Side-chain edits in a minibinder designed against a Flavobacteriaceae response regulator

Target sequence: MEVLIFENEFVFLETAFNYVNDLFFNKAINFSVYTKSQDFKSFEKVNKYDAVIVDISLSVKSDLDGFGILKKLQSINYSSEKIIVMTGNHKIEESLNEKGLSNGYDILTKPIEIIALKEFLLKRKKIN

Starting binder, 87 residues: SKLSKKELKKEVKKLEKLKDEIEDLIEKLKDKVDEDIKNNLETYPIKLDKIKKKIKNDDLDSIDVILYLIQLKNWAKRLKEILKEVQ

The two are predicted to dock like this:
């Protein structure tokens, strides 16, 4: 299972992600983590990923922020059901609606609840 | 790895202690951070309340306790980093 992650502070999440992988996925998830959108050079091949996790508040040095990445994924027809939005903003749905991104994304709010992370990743495994 | 009843109680005590540490960190931070972080910190008690209820109701098995310990360790790690940045 291939999971693409746009997150600039993954060091604070890594243990939870690795533990979910170890316990519920038999270590079969390969996480590809990027802090800046321009460091990921393979958007034309994004369909190889079973899930994409997008942190809205990405690095200020990133060419695209999380909204920009969501618009990019939408423009290349990457399935919105494979997308997990990660954010510290519990009112993010209002901002998504204002930006034309009302795709019903699963939203993983910070601070991350490990059971919600597990369930969202299992859902993407079942889709694929 | 299933925990014995005695081991489970010991791990639940660790979970309670970690919860208290997070509450203390939030209190130290509440007047030192910008509005976005302050609003996010207000969600921590809501999410902690779910864990508090499970402890009170004796509704935690070995896997639950392990998951919650990892979860709260990550939360504390991030809060400690924020506290370092504002000092």
């Amino acid at each position: 299972m291939e999971v693409l992650i746009f997150e600039n502070e993954f060091v604070f999440l890594e243990t939870a992600f690795n533990y979910v992988n170890d316990l519920f996925f038999n270590k079969a998830i390969n996480f590809s983590v990027y802090t800046k959108s321009q460091d990921f050079k393979s958007f034309e091949k994004v369909n190889k990923y079973d899930a994409v996790i997008v942190d809205i508040s990405l690095s200020v040095k990133s060419d695209l922020d999380g909204f920009g990445i969501l618009k990019k994924l939408q423009s290349i027809n990457y399935s919105s059901e494979k997308i997990i939005v990660m954010t510290g903003n519990h009112k993010i749905e209002e901002s998504l609606n204002e930006k034309g991104l009302s795709n019903g994304y699963d939203i993983l709010t910070k601070p991350i609840e490990i059971i919600a992370l597990k369930e969202f990743l299992l859902k993407r495994k079942k889709i694929n | 790895s299933k925990l014995s009843k005695k081991e489970l109680k010991k791990e639940v005590k660790k979970l309670e202690k970690l919860k208290d540490e997070i509450e203390d960190l939030i209190e130290k931070l509440k007047d030192k951070v910008d509005e976005d972080i302050k609003n996010n910190l207000e969600t921590y008690p809501i999410k902690l309340d779910k864990i508090k209820k499970k402890i009170k109701n004796d509704d935690l098995d070995s896997i639950d306790v392990i998951l919650y310990l990892i979860q709260l360790k990550n939360w504390a790690k991030r809060l400690k980093e924020i506290l370092k940045e504002v000092q």

The target site comprised a helical face (F12, T15, Y19), the nearby E9 and G88, and a segment from T109 to I115. Binder helix 2 lay against the T109–E113 stretch, while helix 3 spanned the helical face and target P111–I115. All structures and binding changes described here were predicted by computation, not measured. Each design was made by editing the running best, initially the starting binder.

1. I70M with Q71K was predicted to be strongly deleterious. Binder I70 had rested against target T15, Y19 and I114, and Q71 had hydrogen-bonded to the I114 backbone. The edited binder could not be placed reliably, so the effects of the two edits remained unresolved.

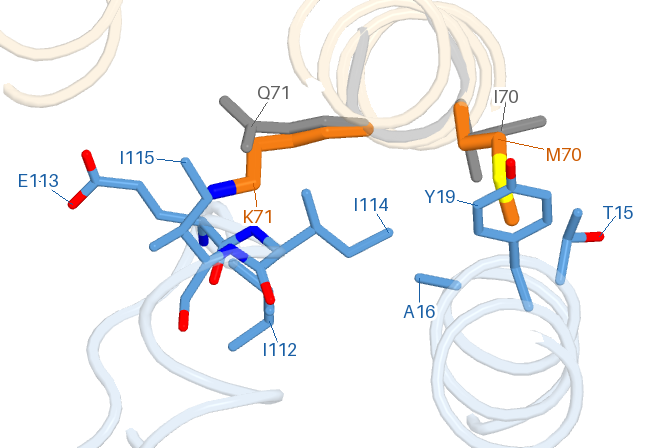
Q71K and I70M overlaid on the earlier pose near target T15, Y19 and I114, with old side chains gray, new ones orange and target residues blue. Only one of the repeated predictions is pictured each time, with dashes for its possible hydrogen bonds; a bond that most other predictions lack is treated as absent in the text.

2. N40E, K47Q and K77P scored far below the running best. Binder N40 and K47 had hydrogen-bonded to the target backbone, and K77 had touched target F12. No dependable pose emerged; lost hydrogen bonds or proline disrupting helix 3 could have contributed.

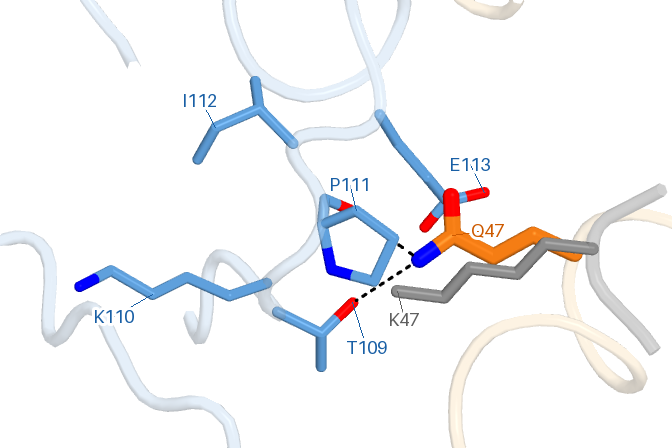
K47Q beside target T109, P111 and E113.

3. For Y44V, Q71K and K77W, the prediction was strongly deleterious. Binder positions 44 and 71 lost their hold on target P111 and E113–I114, respectively. The binder adopted a different pose, with W77 against target F12, K110 and P111, which apparently did not compensate.

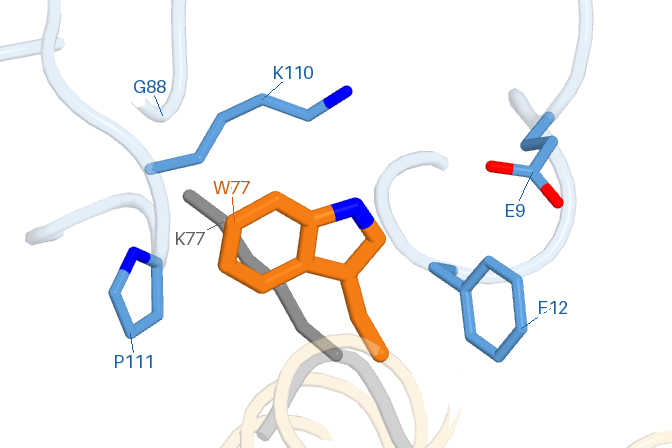
K77W near target F12, K110 and P111, with the old binder overlaid on the new pose.

4. N40Q with N74S was predicted to be neutral and was not retained. Binder Q40 lost the hydrogen bonds to the target G88 and K110 backbone. However, S74 bonded to the target F12 backbone, which N74 had only grazed, and binder T43 bonded to the K110 backbone, possibly offsetting the loss.

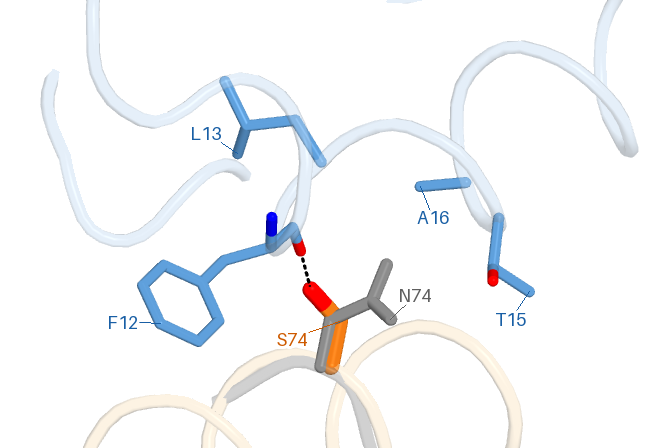
N74S near target F12, L13, T15 and A16.

5. R78H with E81H scored above the starting binder and became the running best. At binder position 78, a salt bridge to target E9 gave way to a hydrogen bond, and both positions kept contact with target F12. Histidine rings may have suited this aromatic residue and its acidic neighbor, although neither edit was tested alone.

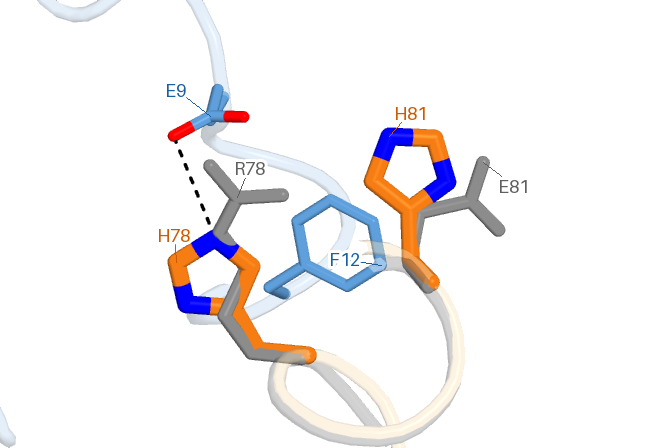
R78H and E81H beside target E9 and F12.

6. K50N, Y68W and I70L were together predicted to be deleterious. Binder N50 lost the salt bridge to target E113, and W68 only brushed target I115. L70 kept target Y19 but lost T15, A16 and I114, suggesting that leucine's branching fitted this patch less well.

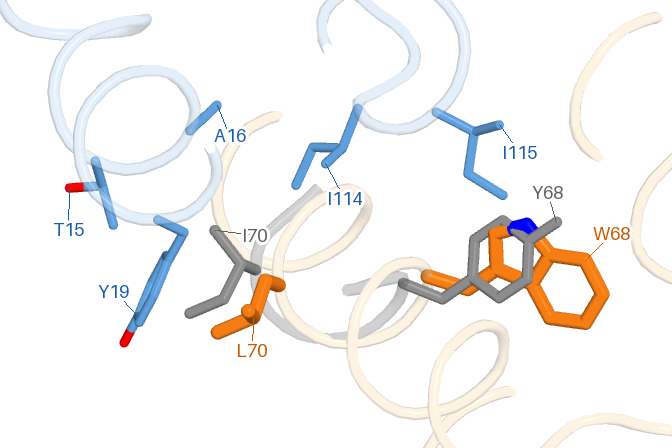
I70L and Y68W near target T15, Y19, I114 and I115.

7. The design carrying L67Y and Y68F scored below the running best. Binder position 67 traded target F24 for Y19 and I115 while keeping I114, and position 68 lost I115. The contacts did not clearly explain the decline.

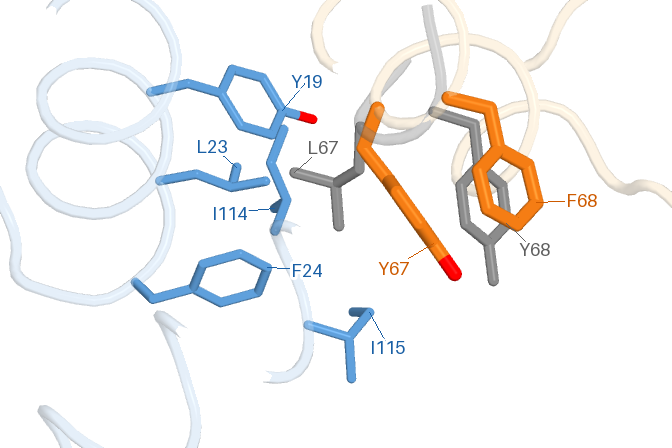
L67Y and Y68F near target Y19, F24, I114 and I115.

8. A strongly deleterious effect was predicted for N74W, W75E and H78F. Binder W75 had covered target P111 and I112 and hydrogen-bonded to the I112 backbone, while H78 had bonded to target E9. The new pose was too uncertain to interpret, but glutamate could offer little of tryptophan's nonpolar surface, and phenylalanine had no polar group for E9.

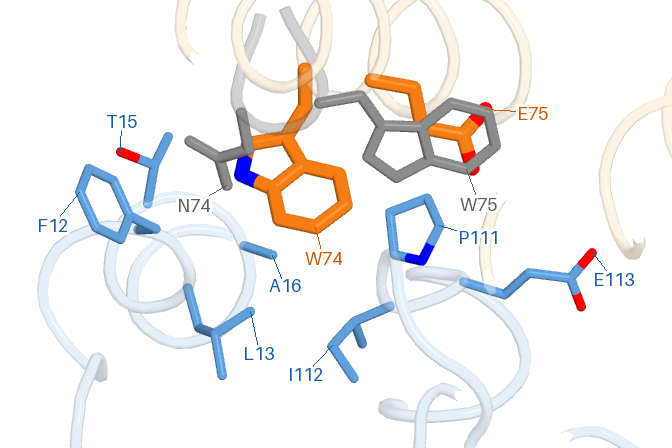
N74W and W75E near target F12, P111 and I112.

9. K47Q with N74Y scored far below the running best. Binder Q47 kept the hydrogen bond to the target P111 backbone but lost those to T109. Y74 gained target A16 and I112, yet binder L67 and I70 lost contact with target I114 and T15, respectively. The large ring may have displaced helix 3.

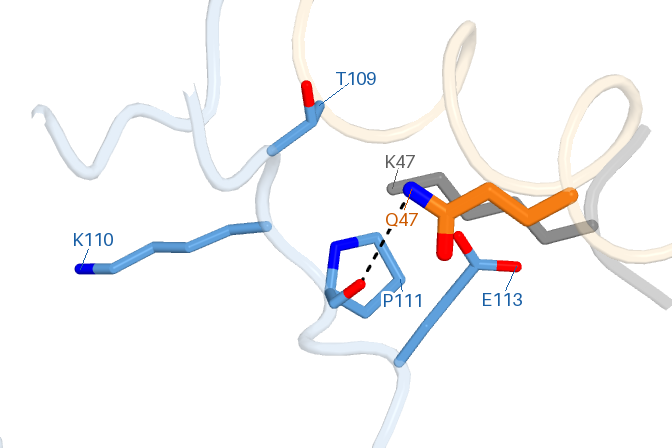
K47Q beside target T109, K110, P111 and E113.

10. I70V with N74H was predicted to be strongly deleterious. The smaller binder V70 lost target T15 and A16. H74 touched target F12 and bonded to its backbone, but binder K77 lost F12 and H78 lost its bond to target E9, perhaps because the added ring disturbed their placement.

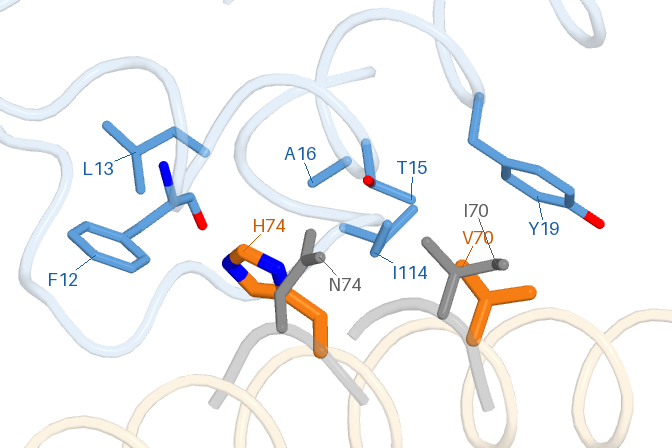
I70V and N74H near target F12, T15, A16 and Y19.

11. Y44I with N74H also scored far below the running best. Binder I44 still touched target P111, and H74 bonded to the target F12 and I112 backbone. Binder K47, however, lost its hydrogen bonds to target T109 and P111 while gaining a salt bridge to E113. Extra contacts at position 74 again seemed to come at a cost elsewhere.

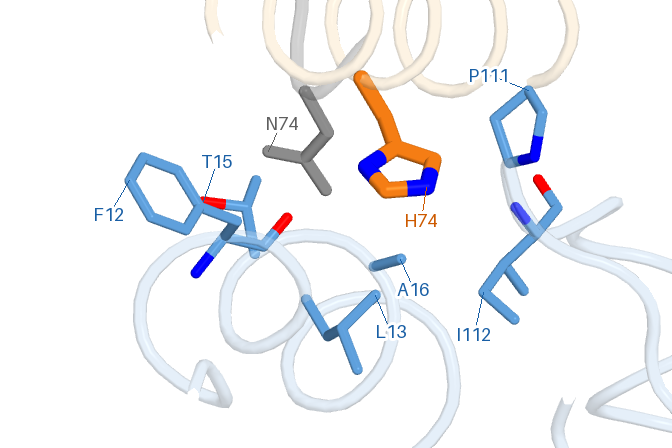
N74H among target F12, L13, A16, P111 and I112.

12. The combination of N40Q, I66M and I70V was neutral in the prediction and was not kept. Binder Q40 again lost its bonds to the target backbone, while M66 retained target Y19. V70 preserved isoleucine's contacts, suggesting that valine was tolerable and that N74H was the likelier problem in design 10.

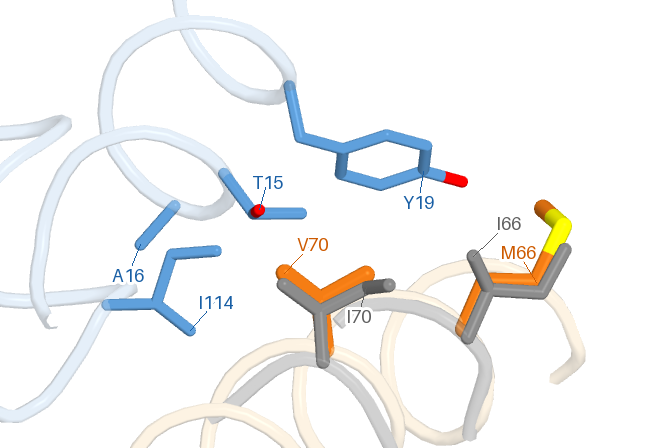
I70V and I66M near target T15, A16, Y19 and I114.

13. T43D, I63E and L67M were predicted to be beneficial, and this design became the running best, keeping H78 and H81. Binder D43 hydrogen-bonded to target H90, which threonine had only skimmed, while E63 remained peripheral. Flexible M67 exchanged target F24 for Y19 and I115 and kept I114, as binder Y68 lost I115. A similar exchange had occurred in design 7, so the carboxylate–histidine pairing was a plausible source of the gain, though it was not isolated.

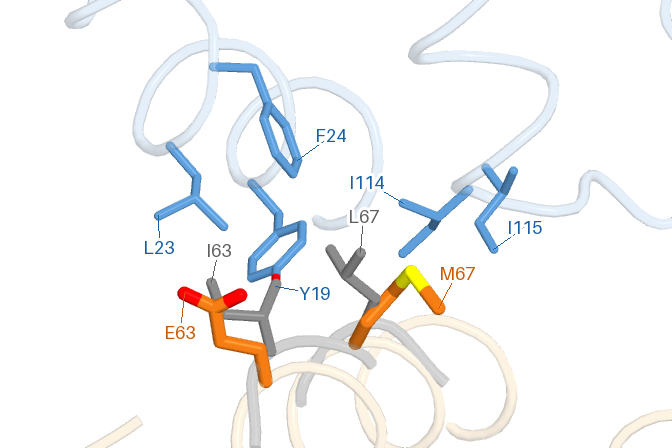
L67M and I63E near target Y19, F24, I114 and I115.

14. Y44W with K47R scored far below the new running best. Binder W44 retained target P111, and R47 formed a salt bridge with target E113 but lost the hydrogen bonds to T109. Binder K50 lost its own bridge to E113, and N74 and W75 lost packing against target F12 and I112, respectively. The larger side chains may have unsettled the fit.

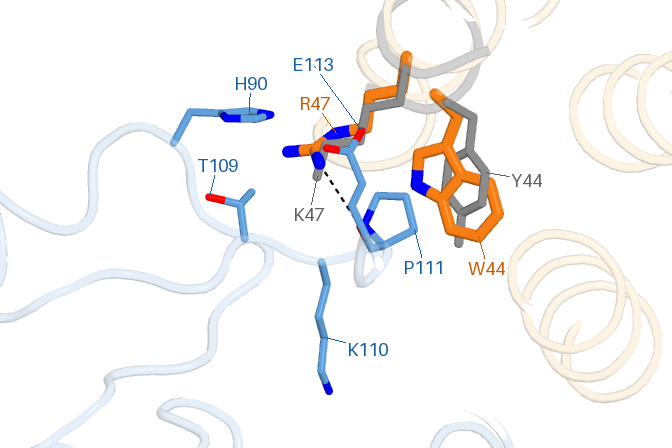
K47R and Y44W near target T109, P111 and E113.

15. E63P, Q71K and N74E were predicted to be strongly deleterious. Binder Q71 had bonded to the target I114 backbone, and N74 had touched target F12. No trustworthy pose was obtained. Proline in helix 3 or new charges within the interface could have been responsible.

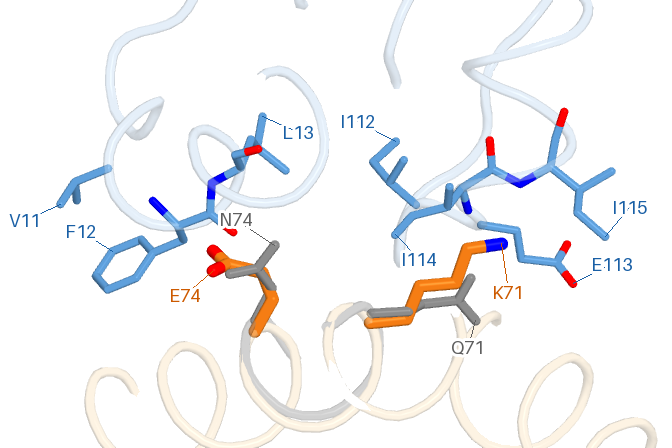
N74E and Q71K overlaid on the earlier pose near target F12, E113 and I114.

16. With N40E and H78L, the score fell far below the running best. Binder E40 touched target G88 but lost the backbone hydrogen bonds, and L78 kept target F12 but lost E9. Because Q40 had shed the same bonds in neutral designs, the added charge or the loss of E9 seemed the likelier cause.

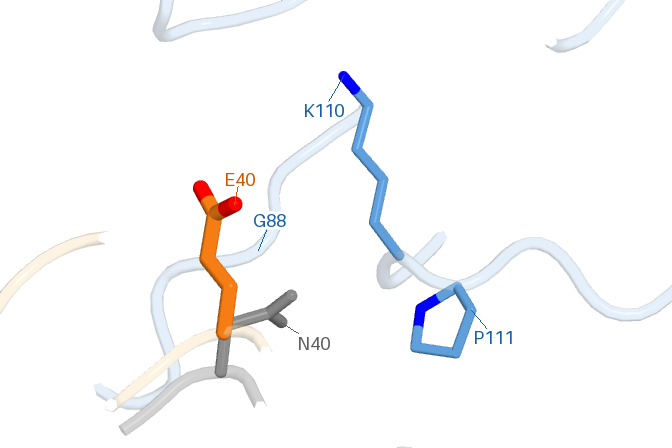
N40E beside target G88, K110 and P111.

17. E63Q with I66V was predicted to be neutral, leaving the running best unchanged. Binder Q63 picked up target L23, while V66, like isoleucine, only grazed target Y19. Both positions appeared to lie at a tolerant rim.

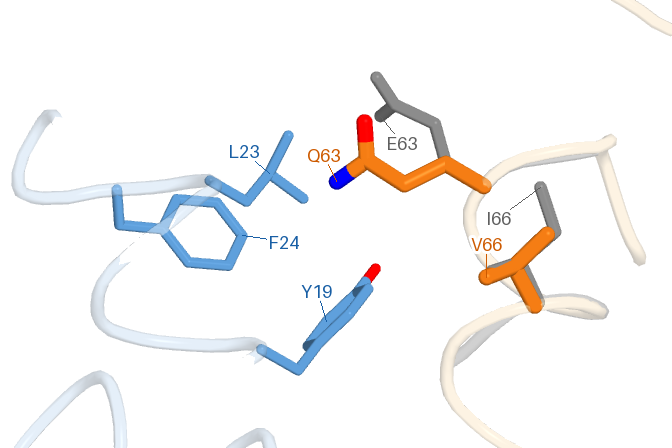
E63Q and I66V near target Y19, L23 and F24.

The best design overall was design 13, carrying T43D, I63E, L67M, R78H and E81H. It scored above the starting binder, and its interface was predicted with confidence.

Final binder: SKLSKKELKKEVKKLEKLKDEIEDLIEKLKDKVDEDIKNNLEDYPIKLDKIKKKIKNDDLDSEDVIMYLIQLKNWAKHLKHILKEVQ

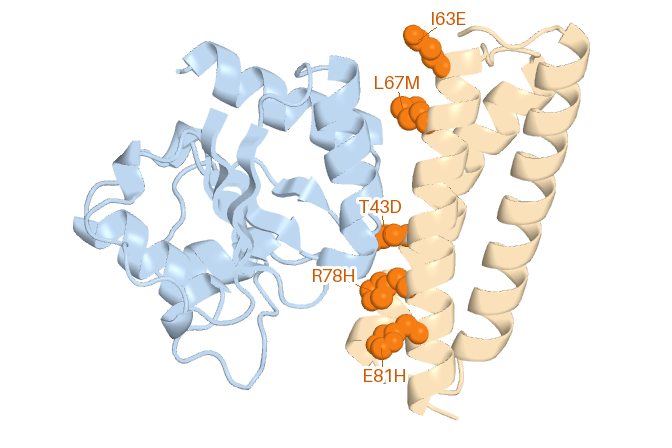
The final complex, with the target pale blue, the binder pale orange and side chains changed from the start as orange spheres.

Because edits were always combined, preferences at individual positions remained inferences. On binder helix 2, the predictions favored Y44 against target P111, K47 donating hydrogen bonds to target T109 and P111, and K50 opposite target E113. They also favored aspartate at 43 facing target H90 and an uncharged amide at 40.

On binder helix 3, they favored methionine at 67 and isoleucine or valine at 70 for the largely hydrophobic patch around target Y19 and I114. Q71 and W75 supplied both packing and hydrogen bonds to the target I114 and I112 backbone. Position 74 suited a small polar residue, and histidines at 78 and 81 suited target F12, with H78 also bonding to E9.

The predictions disfavored designs that replaced binder Y44, K47 or W75, or that introduced lysine at 71, glutamate at 40, a ring or charge at 74, a nonpolar residue at 78, or proline in helix 3.